Student: The target is a bacterial 4-hydroxy-4-methyl-2-oxoglutarate aldolase, with this sequence: MARDADIIRTADVCDEFGDELLVCELALNDYAGRNHFHGEVRTFATYEDNQGIRELLAAGGAGKVLVVDGRGSRRRALCGGNIAALALQNGWEGMIFNGCIRDSHEFTDLDFGVKAVGTTAMPPRKDGIGRVGPEIYIGGIAIHPGDYIYADQDAVIVLTRPVHDL

The starting design is a 79-residue minibinder: MKIRVKDEDLDRLWFLAEEAAKNGEEFTISDEEIENIFDDPEVAEEFKKLVIEYGESGSDKYLVVESSKEELLLNPKLK

A model of the two together, with the target as the first chain:
């Protein structure tokens, strides 16, 4: 479990840095073992297809949060337990899906963060499409690779620089 | 297998690939579409050759298209 001294709360960040940040207005649920996480953003875009996500995650994600824009589709999940476990194994701090996950019972014991718009039972297609590193527009804000995300139960917030050393 | 293209070329390719996905289809691309996507005919020809080589390789990986700061990961079929 994360130590209290290491937890950065979005409300506290907003109190101090509110003029420098954006709040993602996308309604998201927590599915993995942590409901708070932060890191440098990597981005990925796709539509109902997750073939490119495994290799991106396997390349290593220490200190990073993956933001996936799946266009909000609820028809097919982008991530199941195997992909989530791979992300944890490779050091990712968390993942945020504008889209759905599946087999949510497999996420609960994974010691990192996963937020998504919901769950669905249908597997992703594997037709091999993906876009690595795009600007992602979700929840009323633009999110770029190299931005910093702070997430907890209350919010996902985005800054262009880290604040966790402060 | 990689090819470097202009940012505008990448955007046009992505548009086609995403439209195929929205329709529940494999990404197929014709000679005419390739010629229309790439401003530079030499890049268009290189891309066509790579799609053919990719299909013949039997690779379970994807074709990578790079631009200045982004990558596409594609499994295209020539048709």
């Amino acid at each position: 479990m994360a130590r209290d001294a290491d937890i950065i709360r979005t409300a506290d960040v907003c109190d101090e840095f509110g003029d420098e940040l954006l709040v993602c207005e996308l309604a998201l649920n927590d599915y993995a073992g942590r409901n708070h996480f932060h890191g440098e953003v990597r981005t990925f875009a796709t539509y109902e297809d997750n073939q490119g996500i495994r290799e991106l995650l396997a390349a290593g994600g220490a200190g990073k949060v993956l933001v996936v824009d799946g266009r909000g589709s609820r028809r097919r999940a982008l991530c199941g337990g195997n992909i989530a476990a791979l992300a944890l194994q490779n050091g990712w701090e968390g993942m945020i899906f504008n889209g759905c996950i599946r087999d949510s019972h497999e996420f609960t014991d994974l010691d990192f963060g996963v937020k998504a718009v919901g769950t669905t039972a249908m597997p992703p297609r594997k037709d091999g499409i993906g876009r690595v590193g795009p600007e992602i527009y979700i929840g009323g804000i633009a999110i770029h690779p190299g931005d910093y995300i702070y997430a907890d139960q209350d919010a996902v917030i985005v800054l262009t620089r880290p604040v966790h050393d402060l | 297998m990689k090819i470097r293209v202009k940012d505008e070329d990448l955007d046009r390719l992505w548009f086609l690939a995403e439209e195929a996905a929205k329709n529940g289809e494999e990404f197929t691309i014709s000679d005419e579409e390739i010629e229309n996507i790439f401003d530079d005919p030499e890049v268009a020809e290189e891309f066509k050759k790579l799609v053919i080589e990719y299909g013949e390789s039997g690779s379970d990986k994807y074709l990578v298209v790079e631009s200045s700061k982004e990558e596409l990961l594609l499994n295209p079929k020539l048709k």

How does it sit on the target?

Tutor: All the structures and effects here come from computation, not from experiment. The binder uses its first helix and third strand. On the helix, D11 and E18 form salt bridges with target R131 and R71, respectively. W14 lies against target A45, T46 and I129 through R131, while A21 and K22 rest on target Y47.

Along the strand and the loop after it, binder E71, L73 and N75 make backbone hydrogen bonds with target V132, G130 and G128, respectively. Binder E70 adds another salt bridge to target R131.

Student: What happens with L74->M, in that strand?

Tutor: Predicted affinity decreases. Leucine only grazes target G128 and I129, whereas methionine makes a backbone hydrogen bond with G128. That added bond does not explain the decline. The start remains the working design, against which variants are compared.

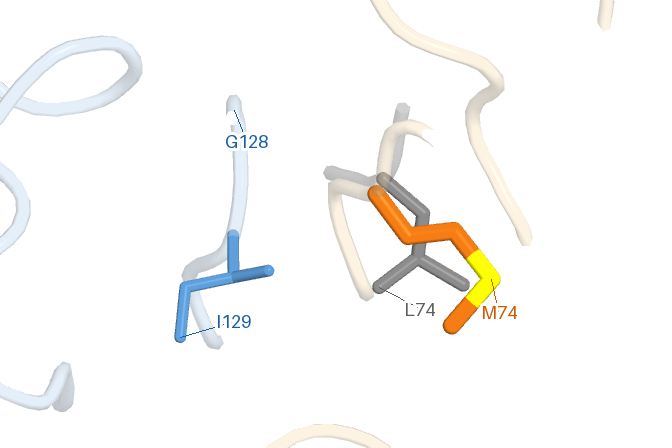
L74->M beside target G128 and I129, with the old side chain gray, the new one orange and target residues blue. Dashes in these pictures mark polar contacts in a single prediction; the discussion ignores those that don't recur across predictions.

Student: And E70->H?

Tutor: Predicted binding is much weaker. Glutamate pairs with target R131 and lies against G133 and P134, but with histidine the binder cannot be placed reliably. Histidine is mostly neutral, so losing the salt bridge is a likely cause.

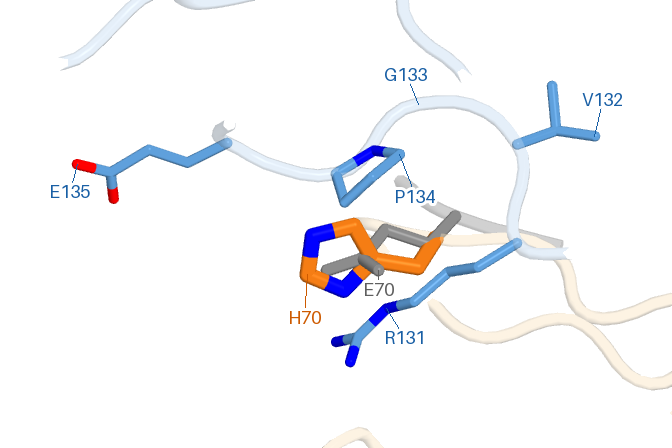
E70->H overlaid on the earlier pose, near target R131, G133 and P134.

Student: What does L73->Y do?

Tutor: It is predicted to destabilize the complex greatly. Leucine fits against target G52 and V132 while its backbone bonds to G130. The variant has no dependable pose, perhaps because the larger ring cannot fit while the strands stay paired.

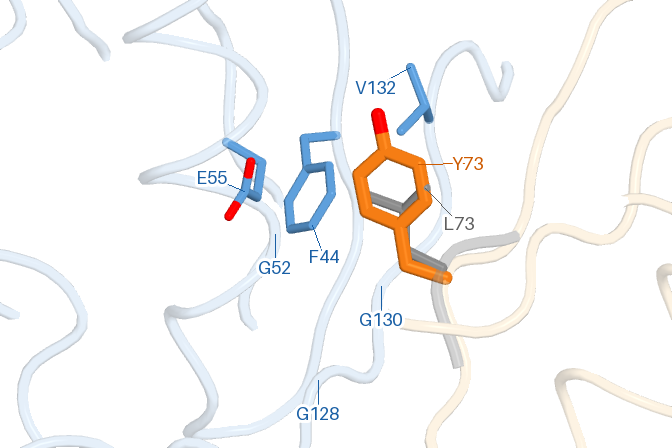
L73->Y among target G52, E55, G130 and V132.

Student: How about two loop swaps, Y62->P/K69->N?

Tutor: Predicted affinity increases, and this becomes the working design. Y62 hydrogen-bonds to target E55, while proline merely brushes G128. Binder position 69 makes only faint contact before and after, near target G133.

Elsewhere, binder K22 gains a backbone hydrogen bond to target R75, and binder E71 and L73 settle against target V132 and I129, respectively. Binder L72 eases off target R131. The new loops may seat the binder better, though neither swap can take the credit alone.

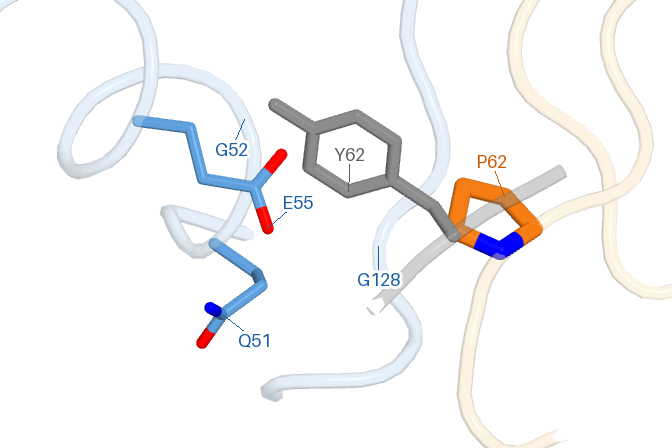
Y62->P with target Q51, G52, E55 and G128.

Student: What about A21->V, on the helix?

Tutor: That is predicted to diminish binding sharply. Alanine sits on target Y47, and valine reaches both Y47 and I129. Binder L72 regains target R131, but binder W14, K22 and L73 lose their respective contacts with target T46, R75 and I129. The extra bulk seems to shift its neighbours out of place.

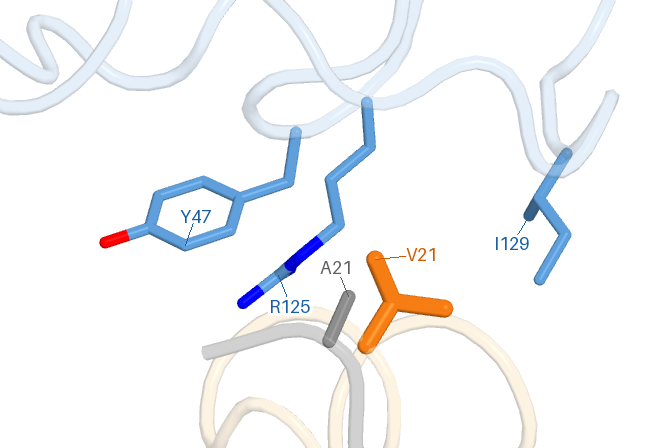
A21->V next to target Y47, R125 and I129.

Student: How does L72->S fare?

Tutor: Predicted affinity decreases steeply. Leucine only skims target G130 and R131, yet the serine variant finds no reliable placement. Such light contacts do not explain this. Leucine may help hold the binder's own strand in shape.

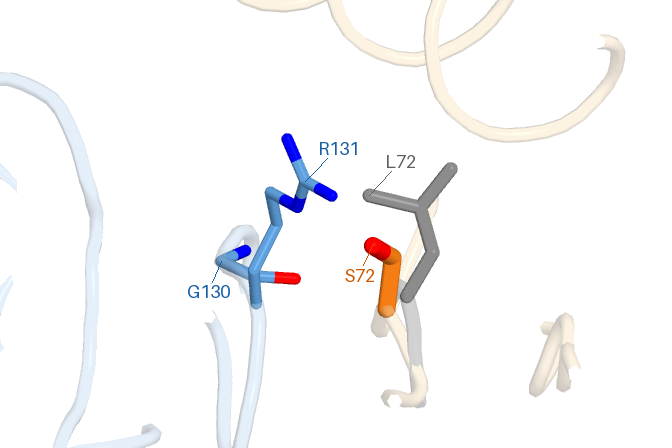
L72->S overlaid on the earlier pose, beside target G130 and R131.

Student: And E70->D?

Tutor: Predicted binding is far weaker. Glutamate bridges to target R131 and touches P134, while aspartate leaves the pose unresolved. The charge is the same but the side chain is a carbon shorter. Taken with the histidine variant, this suggests that the position needs both charge and reach.

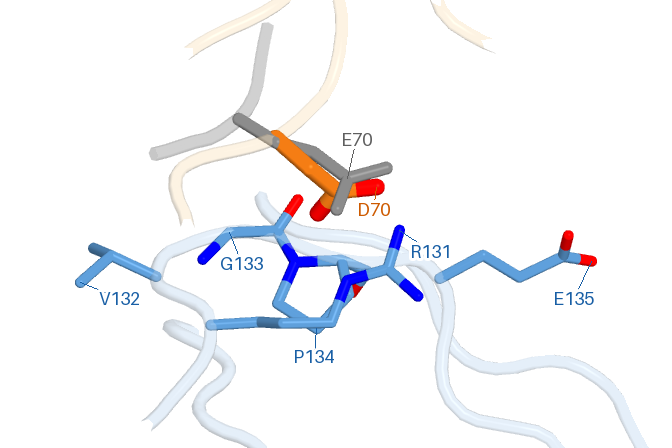
E70->D overlaid on the earlier pose, near target R131 and P134.

Student: What comes of K22->R/L74->M?

Tutor: The pair is predicted to destabilize the complex severely. Arginine keeps lysine's contact with target Y47, but loses the backbone bond to target R75 and sits near the like charge of target R71. Methionine again bonds through its backbone to target G128, and binder L73 loses target I129. Repulsion may contribute, but methionine is unfavorable by itself in the starting design, so the blame cannot be divided.

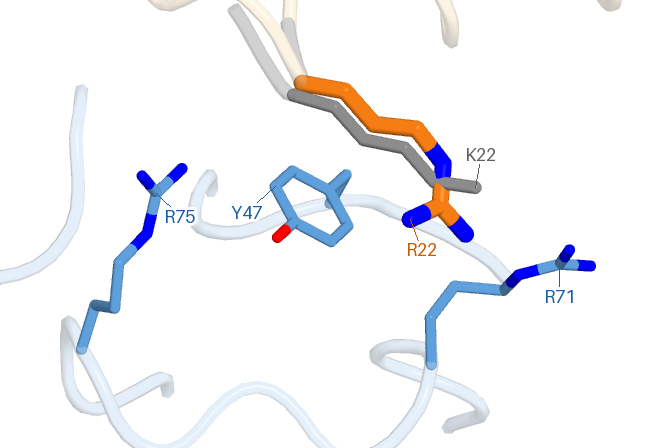
K22->R with target Y47, R71 and R75.

Student: What about W14->L?

Tutor: Predicted affinity decreases greatly. Tryptophan spans target T46, I129, G130 and R131, and with leucine no trustworthy pose emerges. A broad, flat ring can cover the backbone exposed at a glycine, which the smaller leucine probably cannot match.

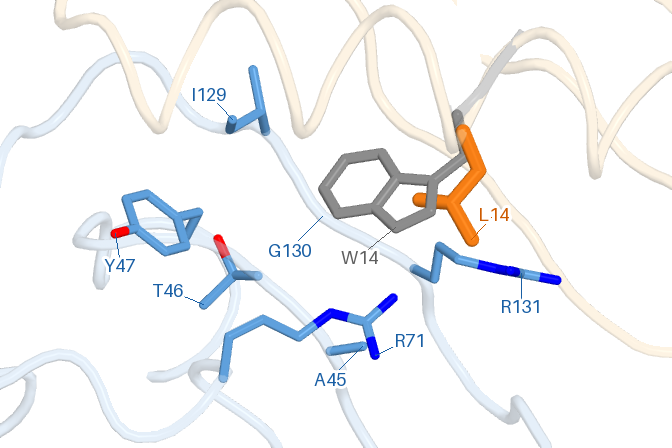
W14->L overlaid on the earlier pose, by target T46, I129, G130 and R131.

Student: And W14->Q/E70->S?

Tutor: Together they are predicted to diminish binding heavily, and the binder's placement becomes uncertain. Both original residues engage target R131, one by packing and one by charge. Glutamine lacks the ring and serine the charge, so either loss could matter.

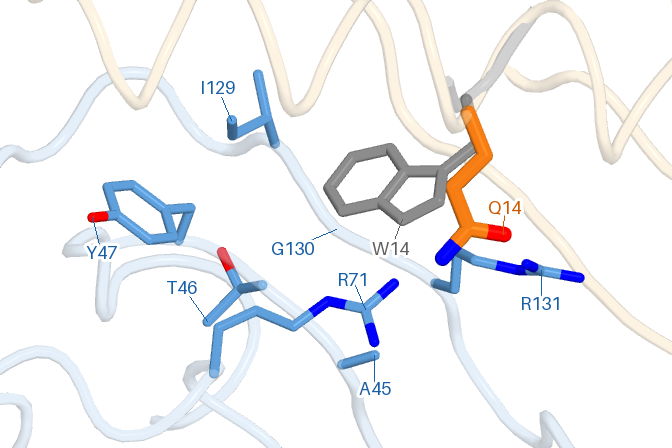
W14->Q overlaid on the earlier pose, facing target T46 and I129 through R131.

Student: How does E18->D/N75->T turn out?

Tutor: Predicted binding is much weaker. In the working design, E18 lies along target R71 and forms a salt bridge with it, while N75 hydrogen-bonds to the backbone of target D127. The variant has no credible pose. Both new side chains may fall short of their partners, but neither swap is seen separately.

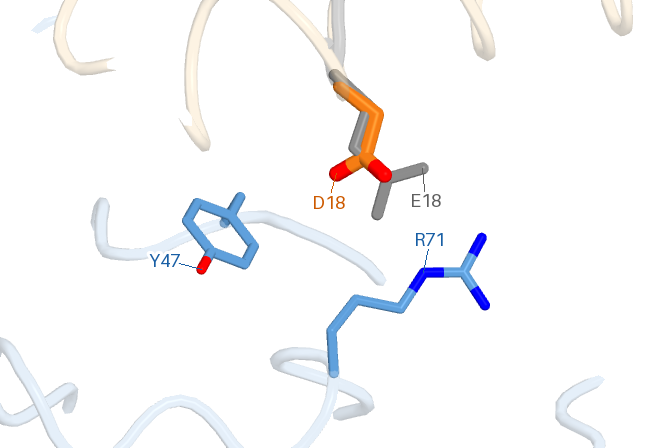
E18->D overlaid on the earlier pose, near target Y47 and R71.

Student: What happens with W14->Y/L72->K?

Tutor: There is a large decrease in predicted affinity. The binder adopts a different pose, in which neither new residue keeps a steady hold on the target. Tyrosine may cover too little of tryptophan's patch, and lysine would bring a positive charge to where leucine skirts target R131. Either could drive the shift.

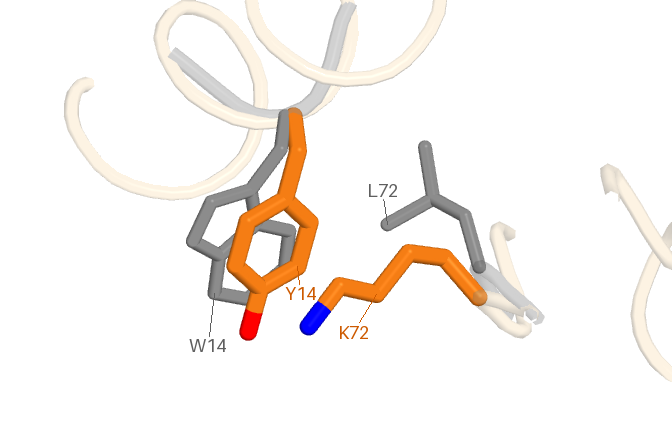
W14->Y/L72->K with the old binder laid onto the new pose and no target residue close enough to draw.

Student: And W14->L/A21->V?

Tutor: This is predicted to destabilize the complex strongly. The original residues cover the target's G130 patch and Y47, and the variant cannot be positioned with confidence. Each swap is unfavorable alone, and there is no sign that added bulk at one site offsets lost bulk at the other.

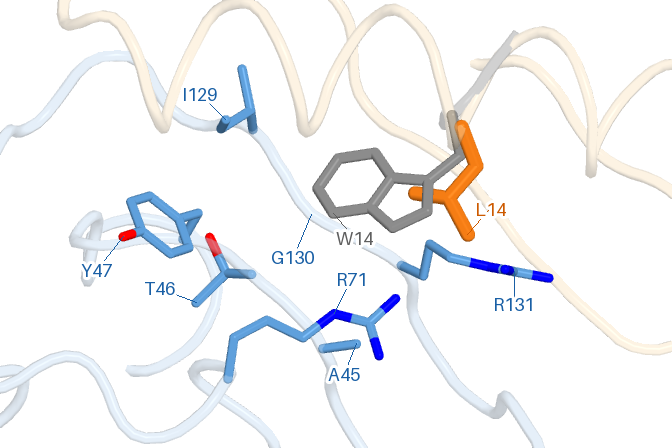
W14->L overlaid on the earlier pose, with target T46, Y47, I129 and G130.

Student: What does L74->I do?

Tutor: It is predicted to boost binding, so it joins Y62->P/K69->N in the working design. Like leucine, isoleucine only grazes target I129, and binder E71 loses its packing against target V132, so contacts do not explain the gain. Isoleucine branches next to the backbone and favors strands more than leucine or methionine does, which may steady this one.

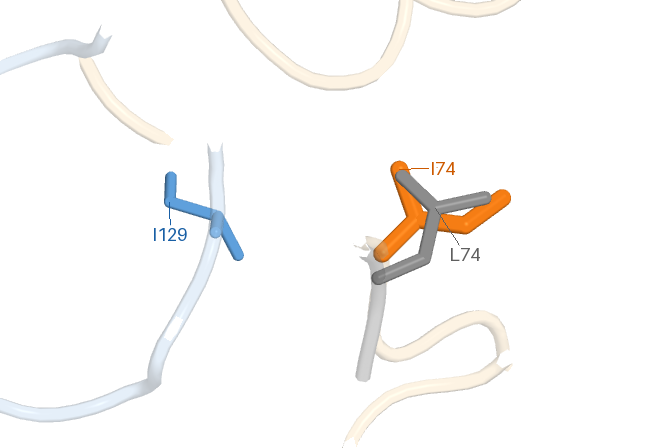
L74->I beside target I129.

Student: How about P62->T?

Tutor: Predicted binding is far weaker, so proline stays. Proline lightly touches target G128, and threonine is similarly loose against D127 and G128. However, binder N75 loses its hydrogen bond to the backbone of target D127. Proline's rigidity may hold a useful loop shape that threonine, and perhaps the original tyrosine, holds less well.

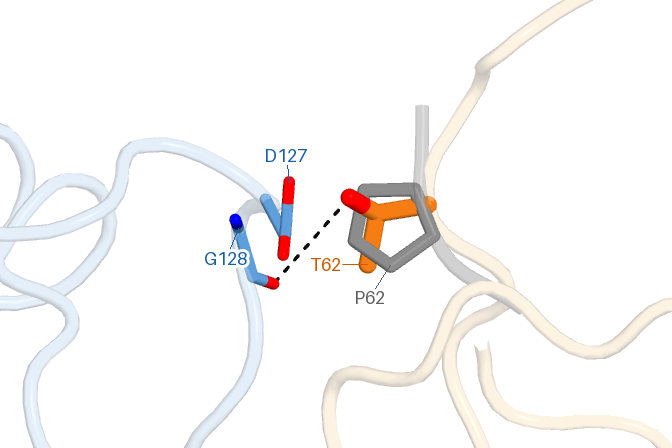
P62->T near target D127 and G128.

Student: Which design is best overall?

Tutor: The one carrying Y62->P/K69->N/L74->I, whose predicted binding is much stronger than the start's and whose interface is modelled with confidence. Its sequence is: MKIRVKDEDLDRLWFLAEEAAKNGEEFTISDEEIENIFDDPEVAEEFKKLVIEYGESGSDKPLVVESSNEELLINPKLK

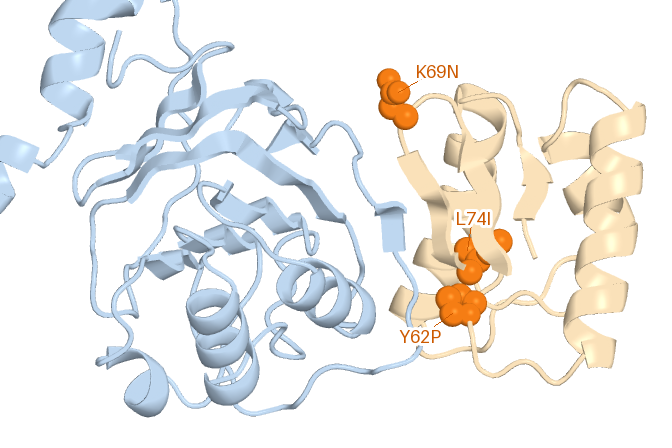
The whole final complex, with the target pale blue, the binder pale orange and side chains that differ from the start as orange spheres.

Student: So what does this target want from a binder?

Tutor: The predictions favor a strand that pairs with target G130 and V132 through the backbones of binder L73 and E71, with N75 reaching the backbone of target D127. They favor acidic partners for the target's arginines: binder D11 and E70 for R131, and E18 for R71. On the binder's helix, L10 lies against target R131, tryptophan at 14 covers the patch around target G130, and a small alanine at 21 and lysine at 22 meet target Y47.

Binder positions with little target contact matter too. The predictions prefer leucine at 72, isoleucine at 74 and proline at 62, here accompanied by asparagine at 69. They argue against shrinking W14, shortening or neutralizing E70, adding bulk at 21 or 73, and placing serine at 72, methionine at 74 or threonine at 62.